# Shaping a minibinder against a GFA family protein

A tryptophan on a loop is the most distinctive residue of this site on a GFA family protein from Hyphomonas sp. The site also includes several strands and a helix that mixes oily side chains with glutamates. The binder is a helical miniprotein of 70 residues.

Target sequence: MLQGGCLCGAVRFAGRGKPTGVTVCHCSICARWSGSPAITVEFEQGITFEGDVTWFRSSEWGERGFCPACGSTLFFRLTEGDYINVGAGFCDKAPAVPIITLEIHVDAQPGYYAFAGGAPRLTGEEFLARLESGKA

Starting binder: FRRLIRAVGLLRQSDRKDAVRVFRLLWRMYRESGGAPEEDRQNVVRMMRGAFKAMNEEERRIVIADMEAN

Predicted starting complex, target first:
Amino acid sequence: MLQGGCLCGAVRFAGRGKPTGVTVCHCSICARWSGSPAITVEFEQGITFEGDVTWFRSSEWGERGFCPACGSTLFFRLTEGDYINVGAGFCDKAPAVPIITLEIHVDAQPGYYAFAGGAPRLTGEEFLARLESGKA
Amino acid sequence: FRRLIRAVGLLRQSDRKDAVRVFRLLWRMYRESGGAPEEDRQNVVRMMRGAFKAMNEEERRIVIADMEAN
């Protein structure tokens, strides 16, 4: 079971089940929220956590969780539906998924960084279109 | 099944205005999910509710008509 927490230790979390992948989100909301692209991980059965997490509703359907004591930008979750992720760097040990498995929203990626590559790189439109056309 | 749920979550991290398309995708998945675990089916229903709440009135009329046609 992979565990982690915020910078100051006031918030602790545990991933339930195996990590499902490490994703980079290049969108402007993630960049504004954390000052960098979001590198996140999900777990098969979600994430449990302890401590005071403050949630900021960043859109009609999503909210972002942070530690009010130290400001760590820990979580994104849907306000409706069971989806939550956590910044991969908050894990005590690197997740057992050794490489980035997906880069999404690459059309919002600024020009001053790039990752080593190897993962699919998709705009939001490309990703949504693939979901609409692919059922398997 | 769960890969699509994860994919919707990843899409919604951004401020894209695609609630109708996401709803249609979830509705199609729900209709085709007769053998899936009840927990997963209930999660899809919750996500459809989220997408619906994110829509304006015109968009809501569109998806209601889609559901009535099926």

All structures and binding changes here are computed by a model, with nothing measured. Each mutant is made from, and compared with, the best binder so far, called the reference.

1. What do R21Y and M47F do together? Binder R21 forms salt bridges with target E125 and E132, while M47 rests on target L78. Computed binding goes down sharply, and the model cannot place the binder reliably. Lost charge pairing or added bulk could be responsible.

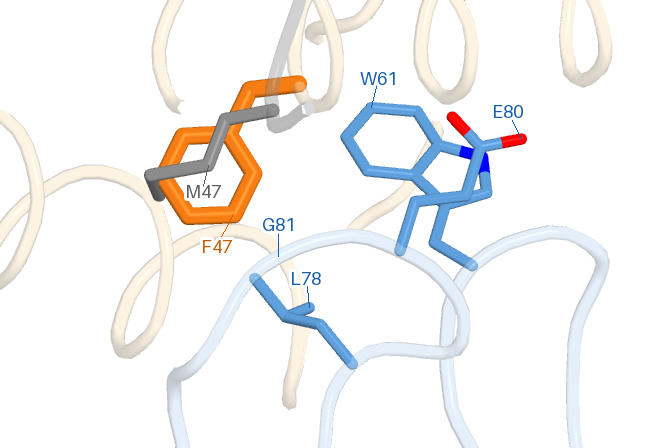
M47F near target W61, L78 and E80, with the old side chain gray, the new one orange and target residues blue. Throughout, dashed lines are the polar contacts of just the one model drawn; a bond that most other predictions lack is treated as absent in the text.

2. Does K53R make a difference? The lysine pairs with target E80. Predicted binding holds level, so the reference stays. Arginine makes the same salt bridge.

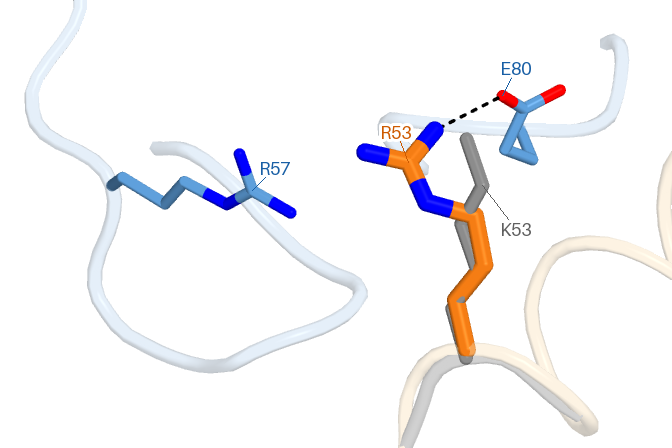
K53R with target R57 and E80.

3. How do R16N, R28N and M47Y fare? Binder R16 pairs with target E125, R28 hydrogen-bonds to the target backbone at L131 and E132, and M47 touches target L78. The mutant comes out behind in the prediction. Tyrosine adds hydrogen bonds to target D82 and Y83, but the short asparagines lose the arginines' contacts and binder R46 loses its salt bridge, which may outweigh that gain.

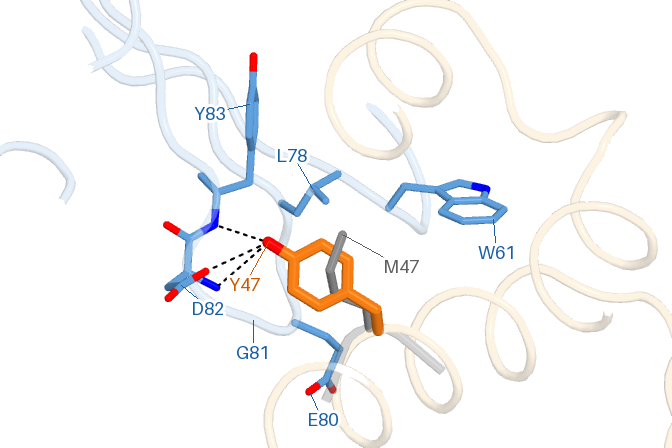
M47Y among target L78, G81, D82 and Y83.

4. What about E32Q? The glutamate has no lasting contact with the target. Computed binding is essentially unchanged. Glutamine finds no partner either, probably leaving little at stake.

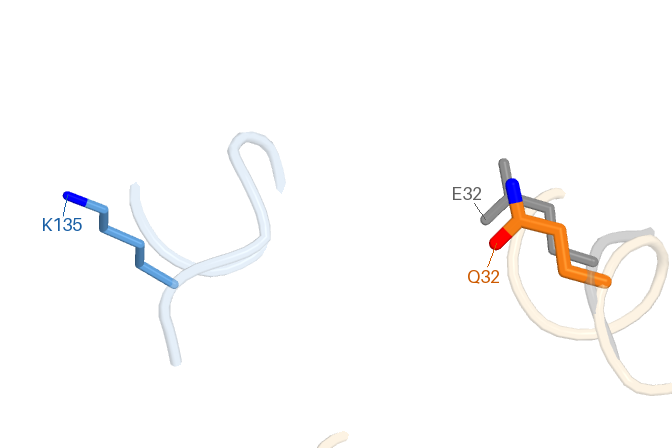
E32Q with target K135.

5. Does combining E32A with K53R matter? Only the lysine has a steady partner, target E80. The prediction is roughly a tie. Alanine stays out of contact, and arginine keeps the bridge, though close to the positive target R57.

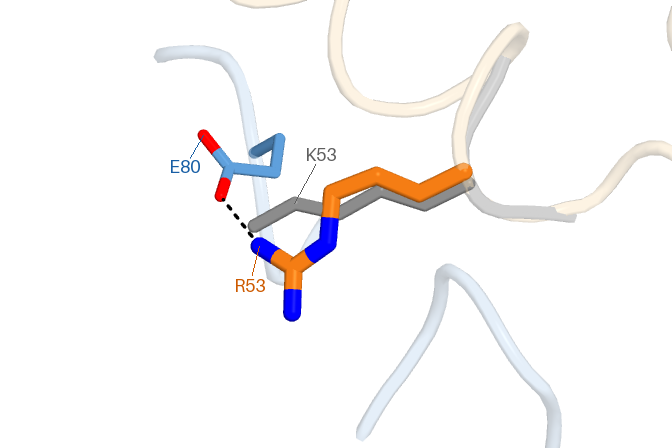
K53R beside target E80.

6. What follows from R6K? The arginine pairs with target E42 and hydrogen-bonds to target T23. Predicted binding hardly moves. Lysine preserves the salt bridge and bonds to the backbone of target T20, apparently a fair exchange.

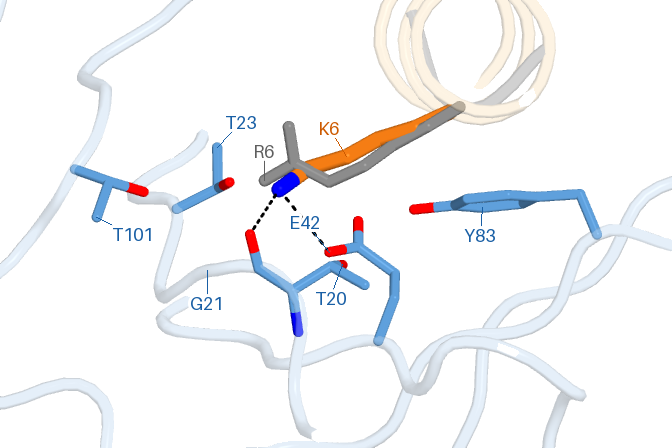
R6K near target T20, T23 and E42.

7. And R6D with R21Y? Both arginines pair with target glutamates, the first with E42 and the second with E125 and E132. The combination is expected to hurt. Aspartate puts a negative charge beside E42, and tyrosine lies against target L128 and E132 without salt bridges. Either change could explain the loss.

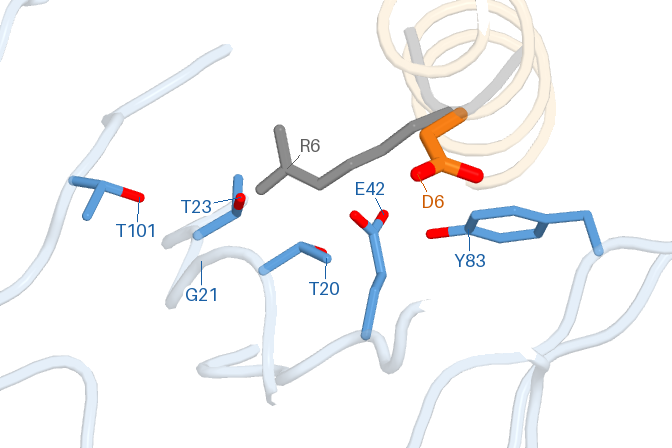
R6D near target T23, E42 and Y83.

8. How does L25Y compare? The leucine sits against target L131 and E132. This mutant is inferior by the score. Tyrosine touches the same pair, while binder L11 loses target G124. The larger ring may disturb the fit, though the contacts offer little explanation.

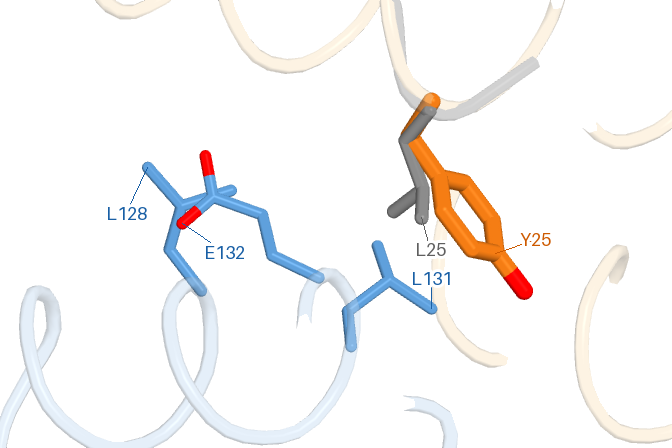
L25Y with target L128, L131 and E132.

9. What comes of R12H, E32Q and K53P? Binder R12 lies against target W61 and L78, E32 has no partner, and K53 pairs with target E80. Computed binding stays about level. Histidine keeps the packing and adds a backbone hydrogen bond to W61, while the E80 bridge and binder R16's bridge disappear. Those bridges may be dispensable, or gains may offset losses.

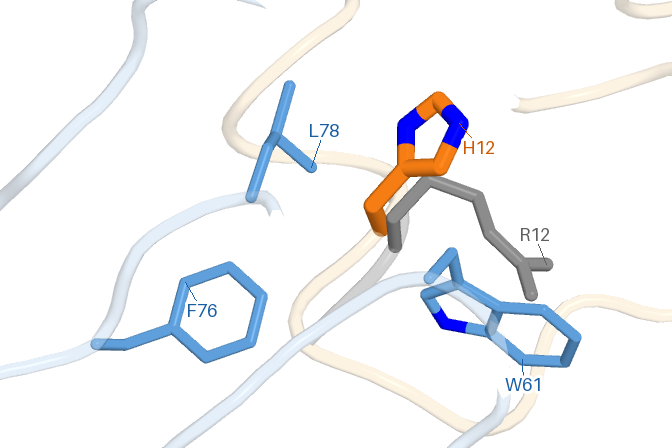
R12H among target W61, F76 and L78.

10. What happens with R21K and V22I? The arginine bridges target E125 and E132, and the valine touches target W61. The pair is predicted to impair binding. Isoleucine still meets W61, but lysine keeps only a contact with target L128. Its shorter reach is a plausible cause, although the mutations are not separated.

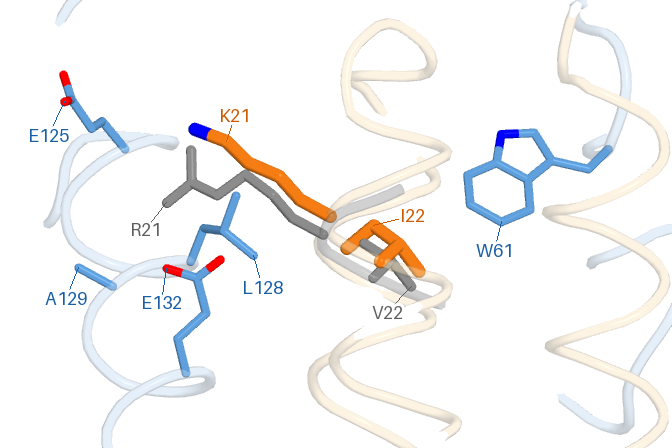
R21K and V22I with target W61, E125, L128 and E132.

11. Where does G9H lead? The glycine just grazes target F76, L78 and Y83. The mutant comes out far behind in the prediction, with no dependable bound arrangement. There is probably no room for a ring where the helix passes these residues.

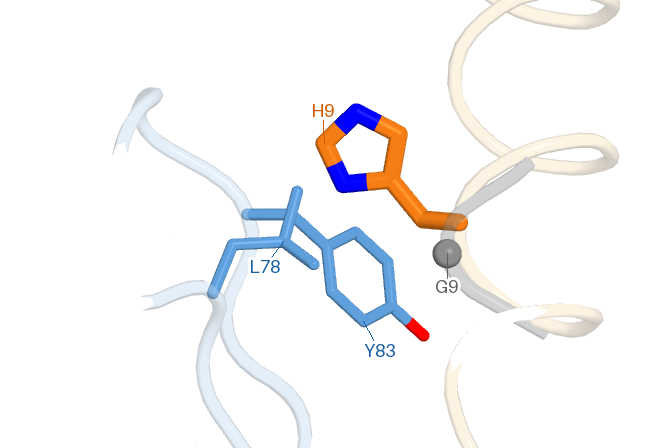
G9H beside target L78 and Y83.

12. Does reversing a charge with E32K register? The glutamate makes no steady target contact. Predicted binding is much the same. Lysine is also unpartnered, consistent with a position outside the interface.

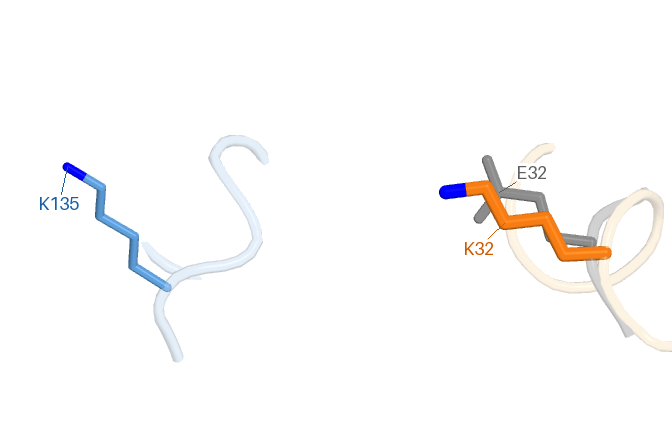
E32K with target K135.

13. What does L26M change? The leucine only brushes target W61. The mutation is expected to be neutral. Methionine makes no lasting contact, suggesting that this light touch matters little.

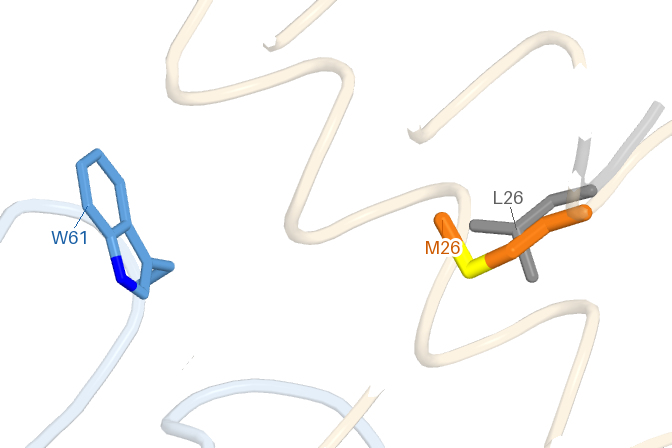
L26M near target W61.

14. How do L11W, D15I and K53H perform? Binder L11 touches target G124, F127 and L128, D15 meets target I29, and K53 pairs with target E80. Computed binding goes up, and all three enter the new reference. Tryptophan lies against F127 and L128, isoleucine against I29, and histidine hydrogen-bonds to E80. Binder L10 also gains target I104. Better nonpolar packing may contribute, but no single mutation can be credited.

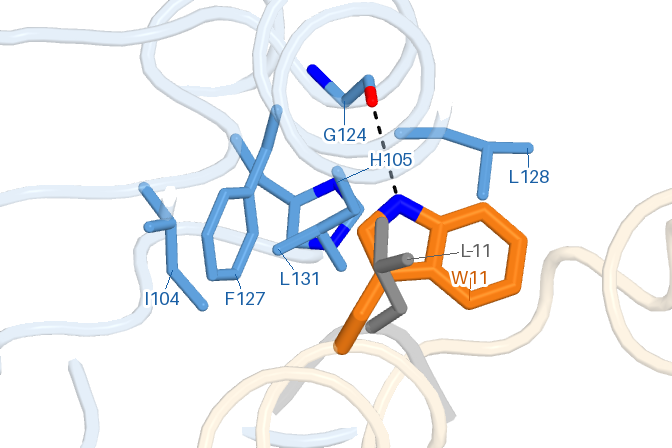
L11W among target I104, G124, F127 and L128.

15. What is the effect of K17P? In the new reference, this loop lysine leans on target W61. The mutation is predicted to impair binding severely. Proline still touches W61, but binder R16 loses its bridge to target E125 and binder D18 leaves target L128. Proline's rigid backbone may distort the loop.

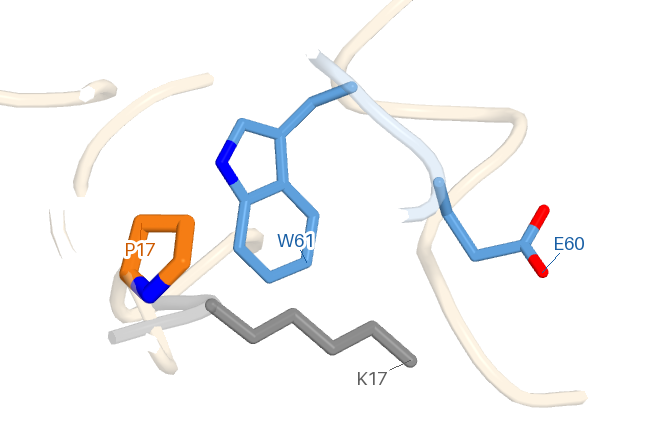
K17P beside target E60 and W61.

16. What about W11F with R12M? The tryptophan contacts target F127 and L128, and the arginine contacts target W61 and L78. This mutant comes out ahead in the prediction and becomes the reference. Both new residues retain those partners, phenylalanine adds target L131, and binder L4 and A7 gain contacts near the target's C-terminus. A smaller ring may seat the helix better, and uncharged methionine may suit its oily neighbors.

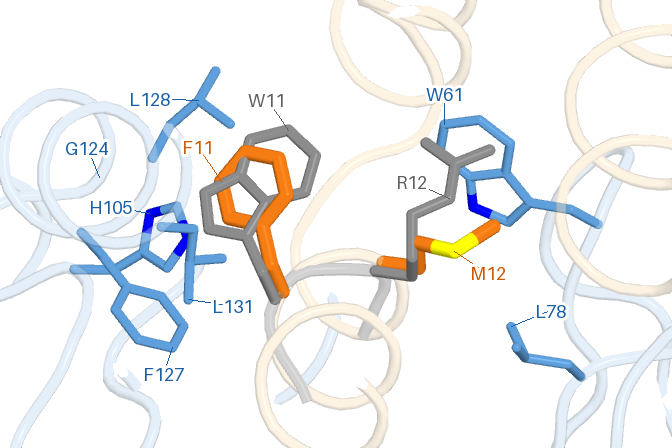
W11F and R12M with target W61, L78, F127, L128 and L131.

17. How do F11W and A51D turn out? The phenylalanine touches target F127, L128 and L131, and the alanine touches target W61. Computed binding goes down. Tryptophan gains target H105 and G124, but both it and binder L4 lose L131, while aspartate brings a charge against W61. Either the shifted packing or that charge could be costly.

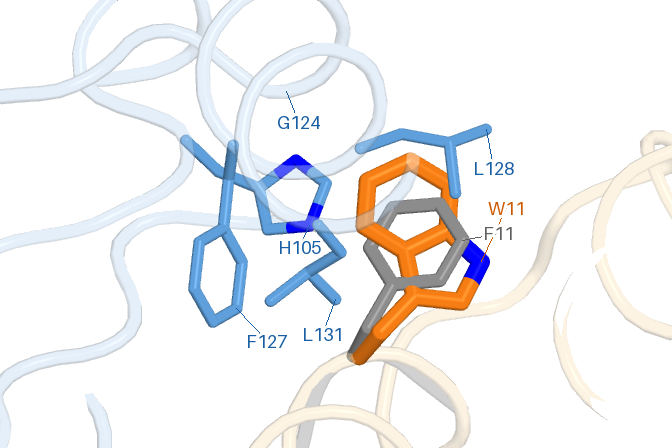
F11W among target H105, G124, F127, L128 and L131.

18. What does restoring aspartate with I15D do? In the current reference, the isoleucine rests against target W61 and makes a backbone hydrogen bond to it. The reversal is predicted to improve binding and is kept. Aspartate has no steady target contact, though binder D18 regains target L128. The contacts do not readily explain the gain; a polar residue may simply suit this loop.

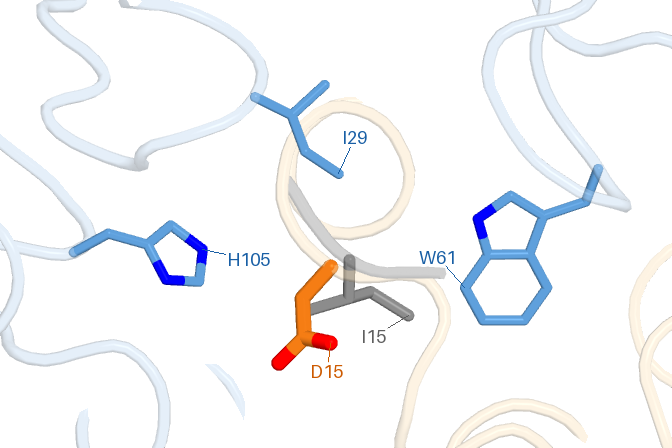
I15D with target I29, W61 and H105.

That last mutant is the best overall and comes out far ahead of the start in the prediction. It carries L11F, R12M and K53H, with position 15 back at aspartate.

Final binder: FRRLIRAVGLFMQSDRKDAVRVFRLLWRMYRESGGAPEEDRQNVVRMMRGAFHAMNEEERRIVIADMEAN

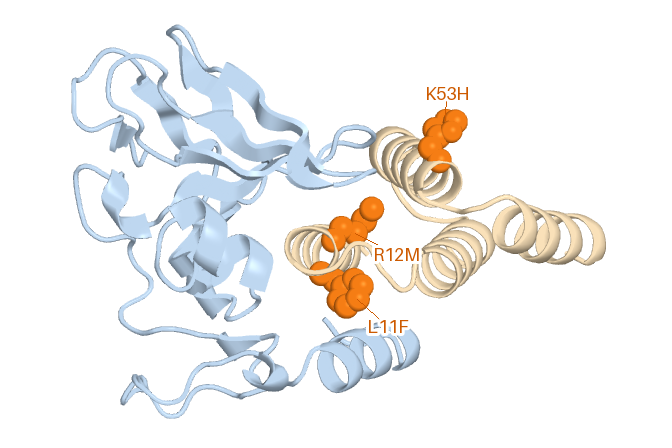
The final complex, with the target pale blue, the binder pale orange and side chains that differ from the start as orange spheres.

The predictions favor a nonpolar core on the binder's first helix: phenylalanine at 11 against target H105, F127 and L128, and methionine at 12 against target W61 and L78, though these two arrived together. Binder A19, V22, A51 and A54 surround W61 with small nonpolar side chains. Binder Q13 and S14 supply hydrogen bonds but were never varied.

Around that core, the favored designs meet target acids with positive charges. Arginine or lysine at binder position 6 pairs with target E42, and arginine at 21 spans target E125 and E132. Every mutant replacing R21 falls behind, although each also carries another mutation.

The predictions also favor keeping binder G9, L25 and a polar D15, while positions 26, 32 and 53 appear tolerant. They argue most strongly against a bulky residue at 9 and proline at 17, plainly against tyrosine at 25, and more tentatively against acids at 6 and 51.